Designing a minibinder for a RovC-like DNA-binding domain

How can a small helical protein cover a patch of aromatic and aliphatic side chains while accommodating the positive and negative charges around it? That is the problem posed by this site on the bacterial T6SS transcription factor RovC-like DNA binding domain-containing protein. All structures and binding effects here are computed, and only experiments could confirm them.

The target sequence, possibly one domain of the protein: MVRRPRPSPDPNIIACAPDVPELTDYDYTLFICYVRLLDAEKEGADWREVAKIVLKADPDRDFVYAKRCYDTHLARAHWMTKHGYRHLLREADDEW

The 64-residue starting binder: MKEKIRELFKKLKILFDNPEENEEAIKEVISEIYDELRKSKDDDSEALFAVMMIIEKVVDRLFN

Backbone model:
Amino acid sequence: MVRRPRPSPDPNIIACAPDVPELTDYDYTLFICYVRLLDAEKEGADWREVAKIVLKADPDRDFVYAKRCYDTHLARAHWMTKHGYRHLLREADDEW
Amino acid sequence: MKEKIRELFKKLKILFDNPEENEEAIKEVISEIYDELRKSKDDDSEALFAVMMIIEKVVDRLFN
Repeated sequence: MVRRPRPSPDPNIIACAPDVPELTDYDYTLFICYVRLLDAEKEGADWREVAKIVLKADPDRDFVYAKRCYDTHLARAHWMTKHGYRHLLREADDEW
Repeated sequence: MKEKIRELFKKLKILFDNPEENEEAIKEVISEIYDELRKSKDDDSEALFAVMMIIEKVVDRLFN
């Protein structure tokens, strides 16, 4: 059984979030960020500020990068609440 | 303590098989997990808090 990485409040963030139907090690490191993205969206926060603060992707420095980073990570966060949580519950027995 | 948390996650997993029938039971088990996590301050407890934050978002989506 492969041990998953711990969630991090300051993870290494890649340009494009995973788009696969399974939980990845990257996702585990991003759980806190996914929650922050969902909270910010619910509050109606400006995506530009959210990308800069939560994802460290400044749209004033690289708009295309920041927009893609924001859109893919937010989509992944939603996938987590819709589908990914089932994989998470299945795996929790082995991790904790 | 670890065994109790493991048992609670197993129970939670079963309840999520039919979330529309188990809303109150799901919320009760989540509360019990947080109670157990507050008893410990180690790294494993901190990681489980992050997992529970995801689970709370799932509850919000399903029941609100």

The binder meets the target mainly through its first and third helices. Each design is made from the current lead, initially this starting sequence.

What happens with V58Y, in the binder's third helix?

Prediction: It comes out far behind. Valine rests against target T81 and Y85, whereas the tyrosine design cannot be placed on the target reliably. The ring may be too large for the space, though there are no dependable new contacts to show this.

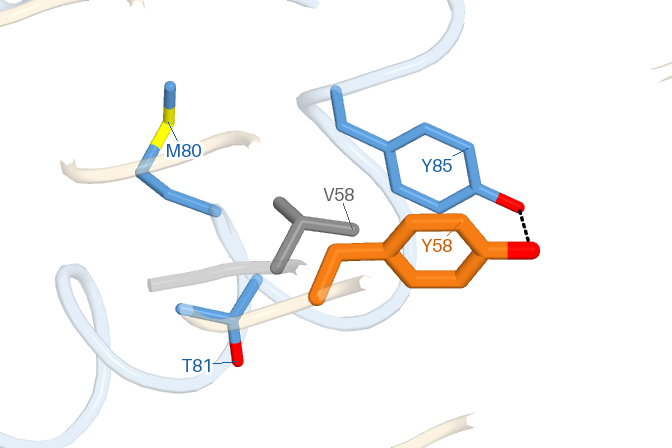
V58Y is shown with target M80, T81 and Y85, with the old side chain gray, the new one orange and target residues blue. Each close-up shows one of several predicted models, with close polar atoms joined by dashes; the description keeps to bonds found in a majority of the models.

How does A47L, earlier in that helix, fare?

Prediction: This design comes out ahead and becomes the current lead. Alanine touches only target P7, while leucine also reaches Y28, F31 and W96. Binder A50 gains contact with target F31, and binder K13 with target R90 and D93. The longer side chain probably helps by burying aromatic surface that alanine cannot reach.

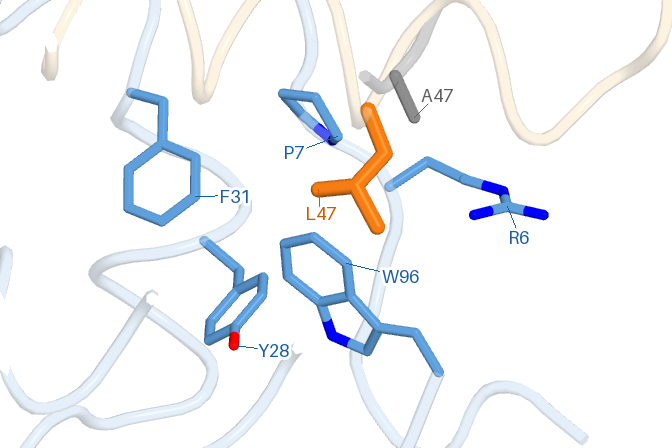
A47L is shown with target R6, P7, Y28, F31 and W96.

What does V58A do?

Prediction: It finishes level with the current lead. Alanine keeps valine's contacts with target T81 and Y85, and binder I54 picks up target M80. The position appears to tolerate a smaller side chain much better than a bulky ring. Valine stays.

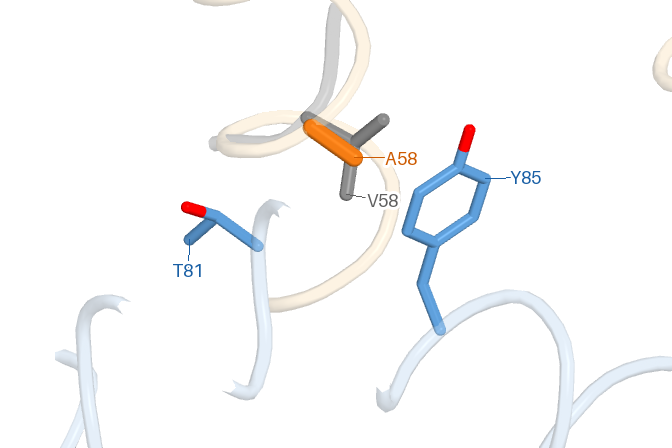
V58A appears beside target T81 and Y85.

What follows from L47G?

Prediction: The design falls behind. Leucine's contacts with target P7, Y28, F31 and W96 shrink to a graze of P7. Binder A50 also loses target F31, and binder K13 stops packing against target D93. This supports the value of nonpolar bulk here, although glycine may also destabilize the helix.

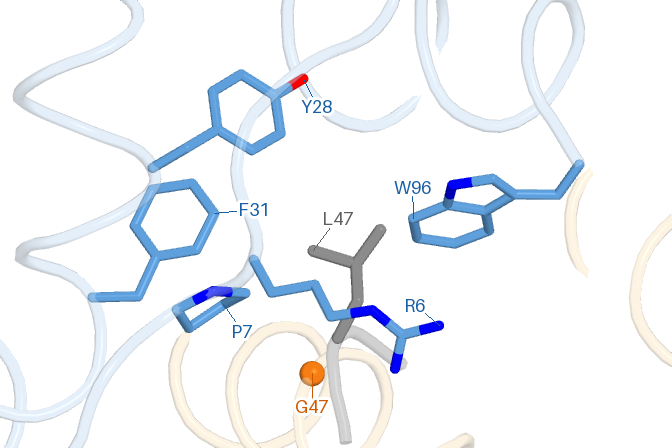
L47G is drawn among target R6, P7, Y28, F31 and W96.

How does K13D, a charge reversal in the binder's first helix, compare?

Prediction: It comes out ahead, so the current lead now carries A47L and K13D. Lysine lies against target L89, R90 and D93, forming a salt bridge with D93. Aspartate keeps the L89 contact, forms salt bridges with target R86 and R90, and has a backbone hydrogen bond to R86. Binder D17 also pairs with R86 and binder F16 packs against it. Farther away, binder L47 gains target R6, while binder R61 stops packing against target T81. Replacing a positive charge beside the arginines plausibly lets this helix settle more favorably.

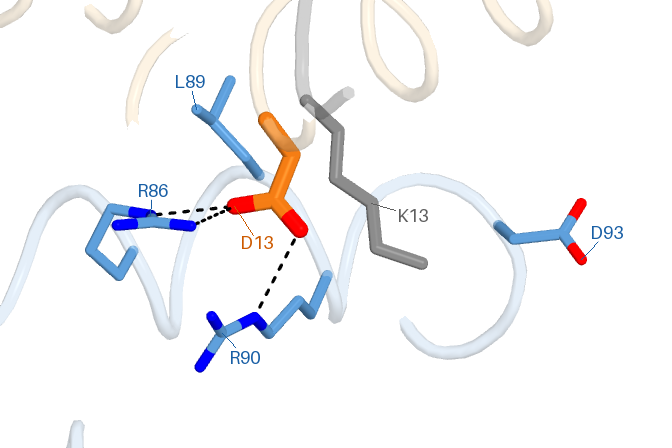
K13D is shown with target R86, L89, R90 and D93.

What is the effect of M53R, in the third helix?

Prediction: The designs are about even. Arginine lies against target V35 as methionine does, perhaps using the nonpolar stretch of its side chain.

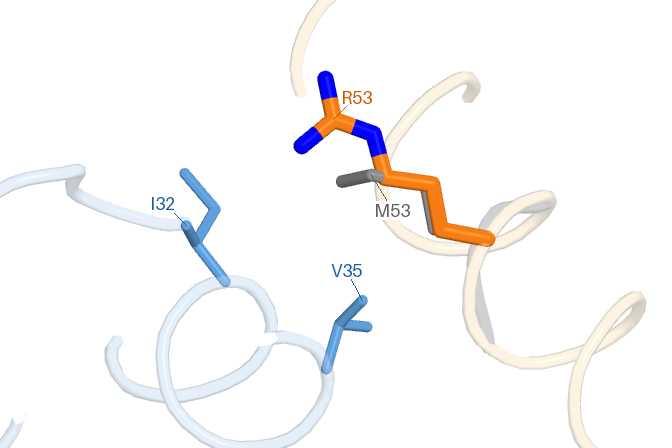
M53R appears beside target I32 and V35.

Where does E24K, in the second helix, leave the design?

Prediction: It stays level. Neither glutamate nor lysine makes lasting contact with the target, which probably explains why the charge matters so little.

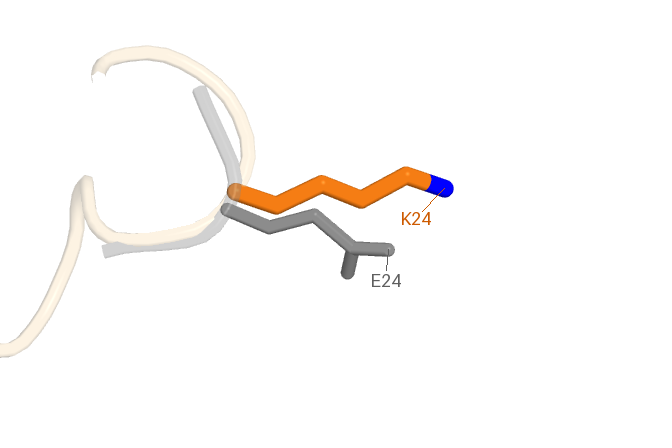
E24K is shown with no target residue near enough to draw.

What about D17P, in the first helix?

Prediction: This one comes out behind. Proline touches target R86 but cannot replace aspartate's salt bridge to it. Neighboring binder F16 loses both its packing and its backbone hydrogen bond with R86, although binder I54 gains target L88. The lost charge and proline's constraint on the backbone may both contribute.

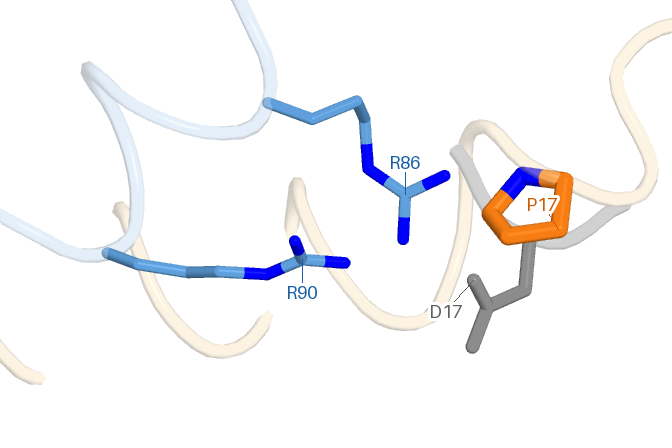
D17P is drawn with target R86 and R90.

How does K57H, in the third helix, turn out?

Prediction: It keeps pace with the current lead. Histidine retains the contact with target L38 and replaces lysine's salt bridge to target D39 with packing and a hydrogen bond, apparently a fair exchange.

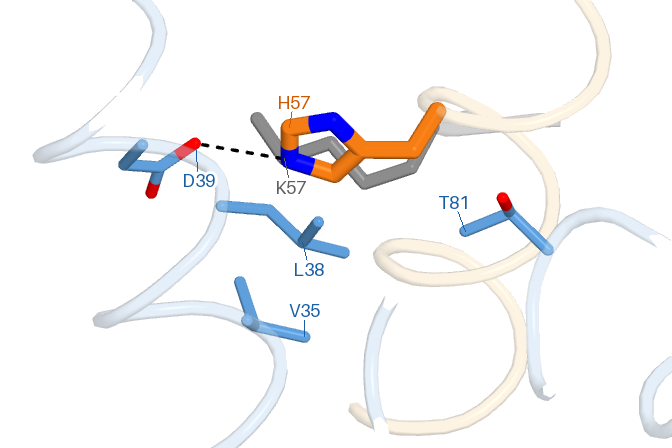
K57H is shown with target V35, L38, D39 and T81.

What happens when V51T puts a hydroxyl into the third helix?

Prediction: The result is roughly a tie. Valine touches target L88 and W96. The similarly shaped threonine keeps L88, while binder I5 gains contact with W96, possibly offsetting the loss.

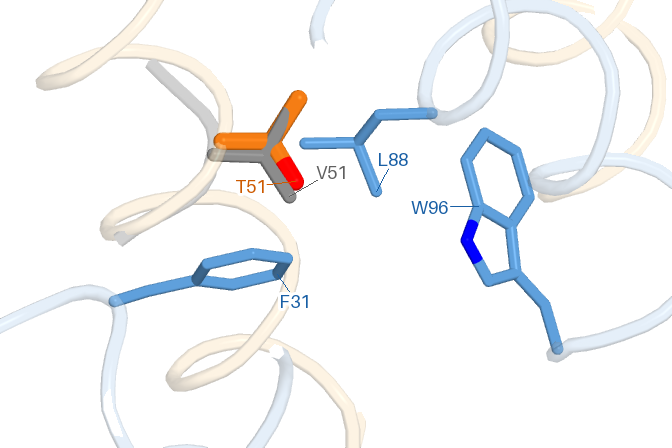
V51T appears among target F31, L88 and W96.

What does R61A, near the binder's C terminus, do?

Prediction: It comes out even. Arginine's hydrogen bond to the backbone of target T81 and its contact with target K82 disappear, while binder I54 gains target L88. The arginine seems to add little net predicted binding.

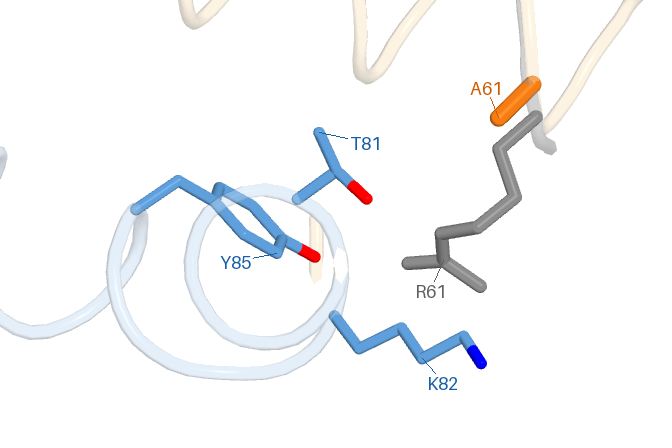
R61A is drawn with target T81, K82 and Y85.

How does the charge reversal K57E fare?

Prediction: It lands neither ahead nor behind. Glutamate keeps target L38 and adds T81, but puts a like charge near target D39, lysine's former partner. A new salt bridge with target K42 may compensate, and binder I54 also gains target L88.

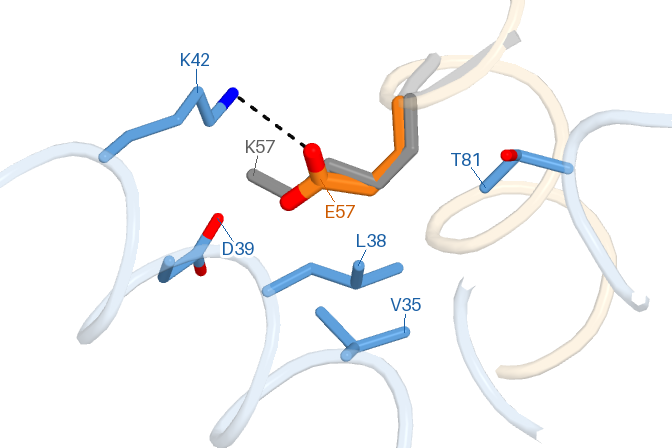
K57E is shown with target V35, L38, D39, K42 and T81.

What comes of M53Y?

Prediction: The design holds level. Tyrosine, like methionine and arginine, rests against target V35, and its ring finds no additional partner.

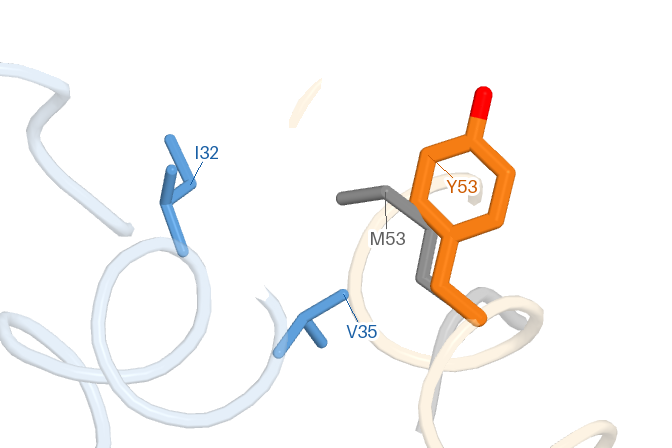
M53Y appears beside target I32 and V35.

How does L62M, late in the third helix, compare?

Prediction: Little separates it from the current lead. Both side chains only brush target Y85, and a new contact between binder I54 and target L88 brings no evident advantage.

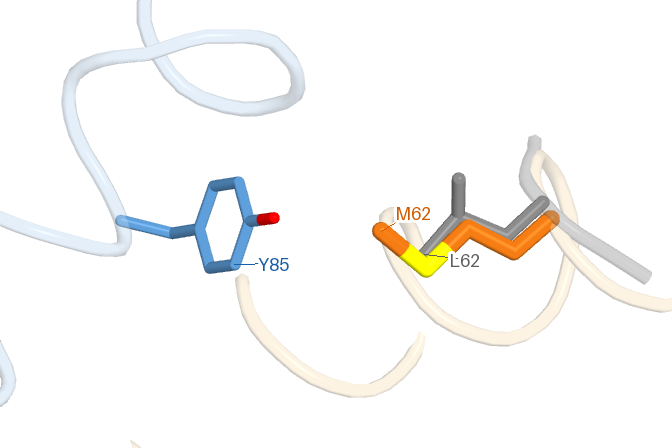
L62M is drawn beside target Y85.

What is the result of E46D, early in that helix?

Prediction: It finishes about even. The shorter side chain keeps the charge and the same marginal contact with target P7. Binder I54 again gains target L88.

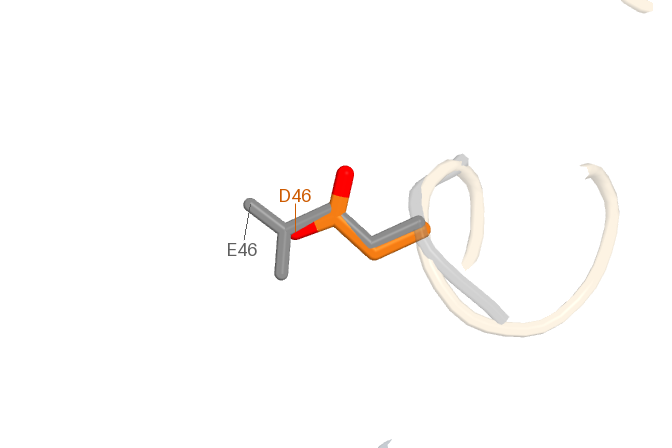
E46D is shown without target residues, as none is close enough to draw.

Where does A50V, a turn farther along, place the design?

Prediction: It comes out level. Valine adds target I32 to alanine's contacts with P7 and F31. However, binder L47 loses target F31, and binder F16 loses its backbone hydrogen bond to target R86, so the changes may cancel.

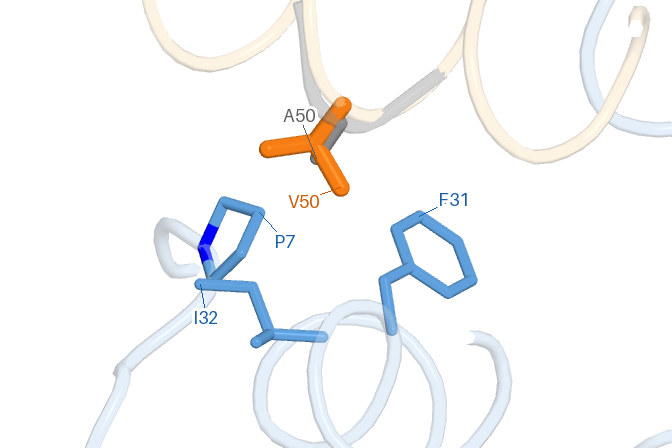
A50V appears with target P7, F31 and I32.

What happens with D13H?

Prediction: Histidine roughly ties with aspartate, which is retained. The salt bridges give way to a hydrogen bond with target R86 and packing against target R90, while the L89 contact and the backbone hydrogen bond to R86 persist. The earlier gain may therefore owe more to removing lysine's positive charge and engaging R86 than to a negative charge itself.

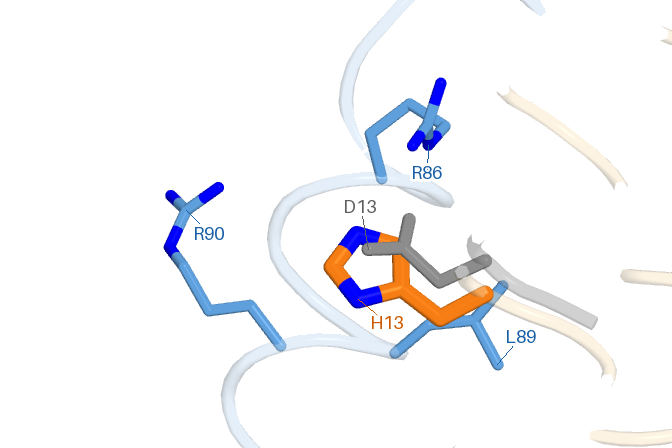
D13H is drawn with target R86, L89 and R90.

How does I55A, in the third helix, turn out?

Prediction: It comes out far behind. Isoleucine sits against target Y85 and L89, whereas alanine has no persistent target contact. The mutation probably leaves a cavity in the nonpolar heart of the interface.

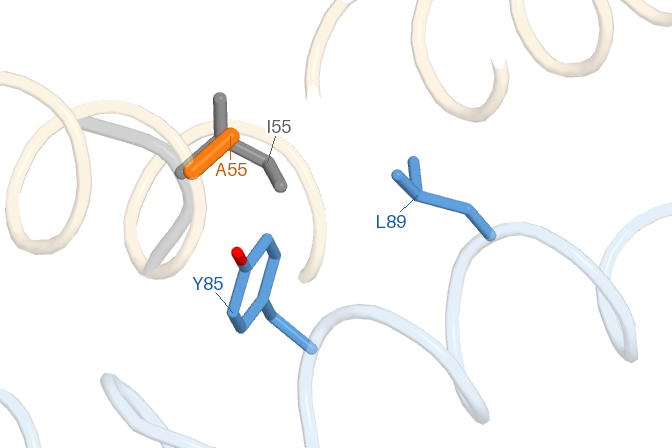
I55A is shown beside target Y85 and L89.

The best design overall carries A47L and K13D. It comes out far ahead of the starting binder in the prediction, with a confidently modelled interface.

Its sequence: MKEKIRELFKKLDILFDNPEENEEAIKEVISEIYDELRKSKDDDSELLFAVMMIIEKVVDRLFN

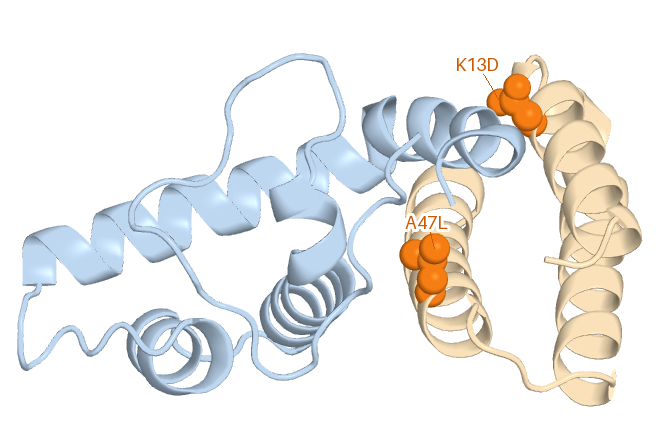
The final complex shows the target in pale blue and the binder in pale orange, with the side chains changed by A47L and K13D as orange spheres.

The predictions favor a well-filled nonpolar center. On the binder's third helix, that means a side chain like leucine at 47, reaching target P7, Y28, F31 and W96, and one like isoleucine at 55, covering target Y85 and L89. Binder F9, L12, F16, L48 and I54 also contact the nonpolar surface, though their importance is untested. Position 58 suits a compact residue such as valine or alanine.

Beside target R86 and R90, the predictions favor aspartate or histidine at binder position 13, and aspartate over proline at 17. They are largely indifferent to the substitutions tried at 24, 46, 50, 51, 53, 57, 61 and 62, even where a salt bridge or hydrogen bond is lost. For predicted binding, the choices to avoid are very small residues at 47 or 55, a bulky ring at 58, lysine at 13 and proline at 17.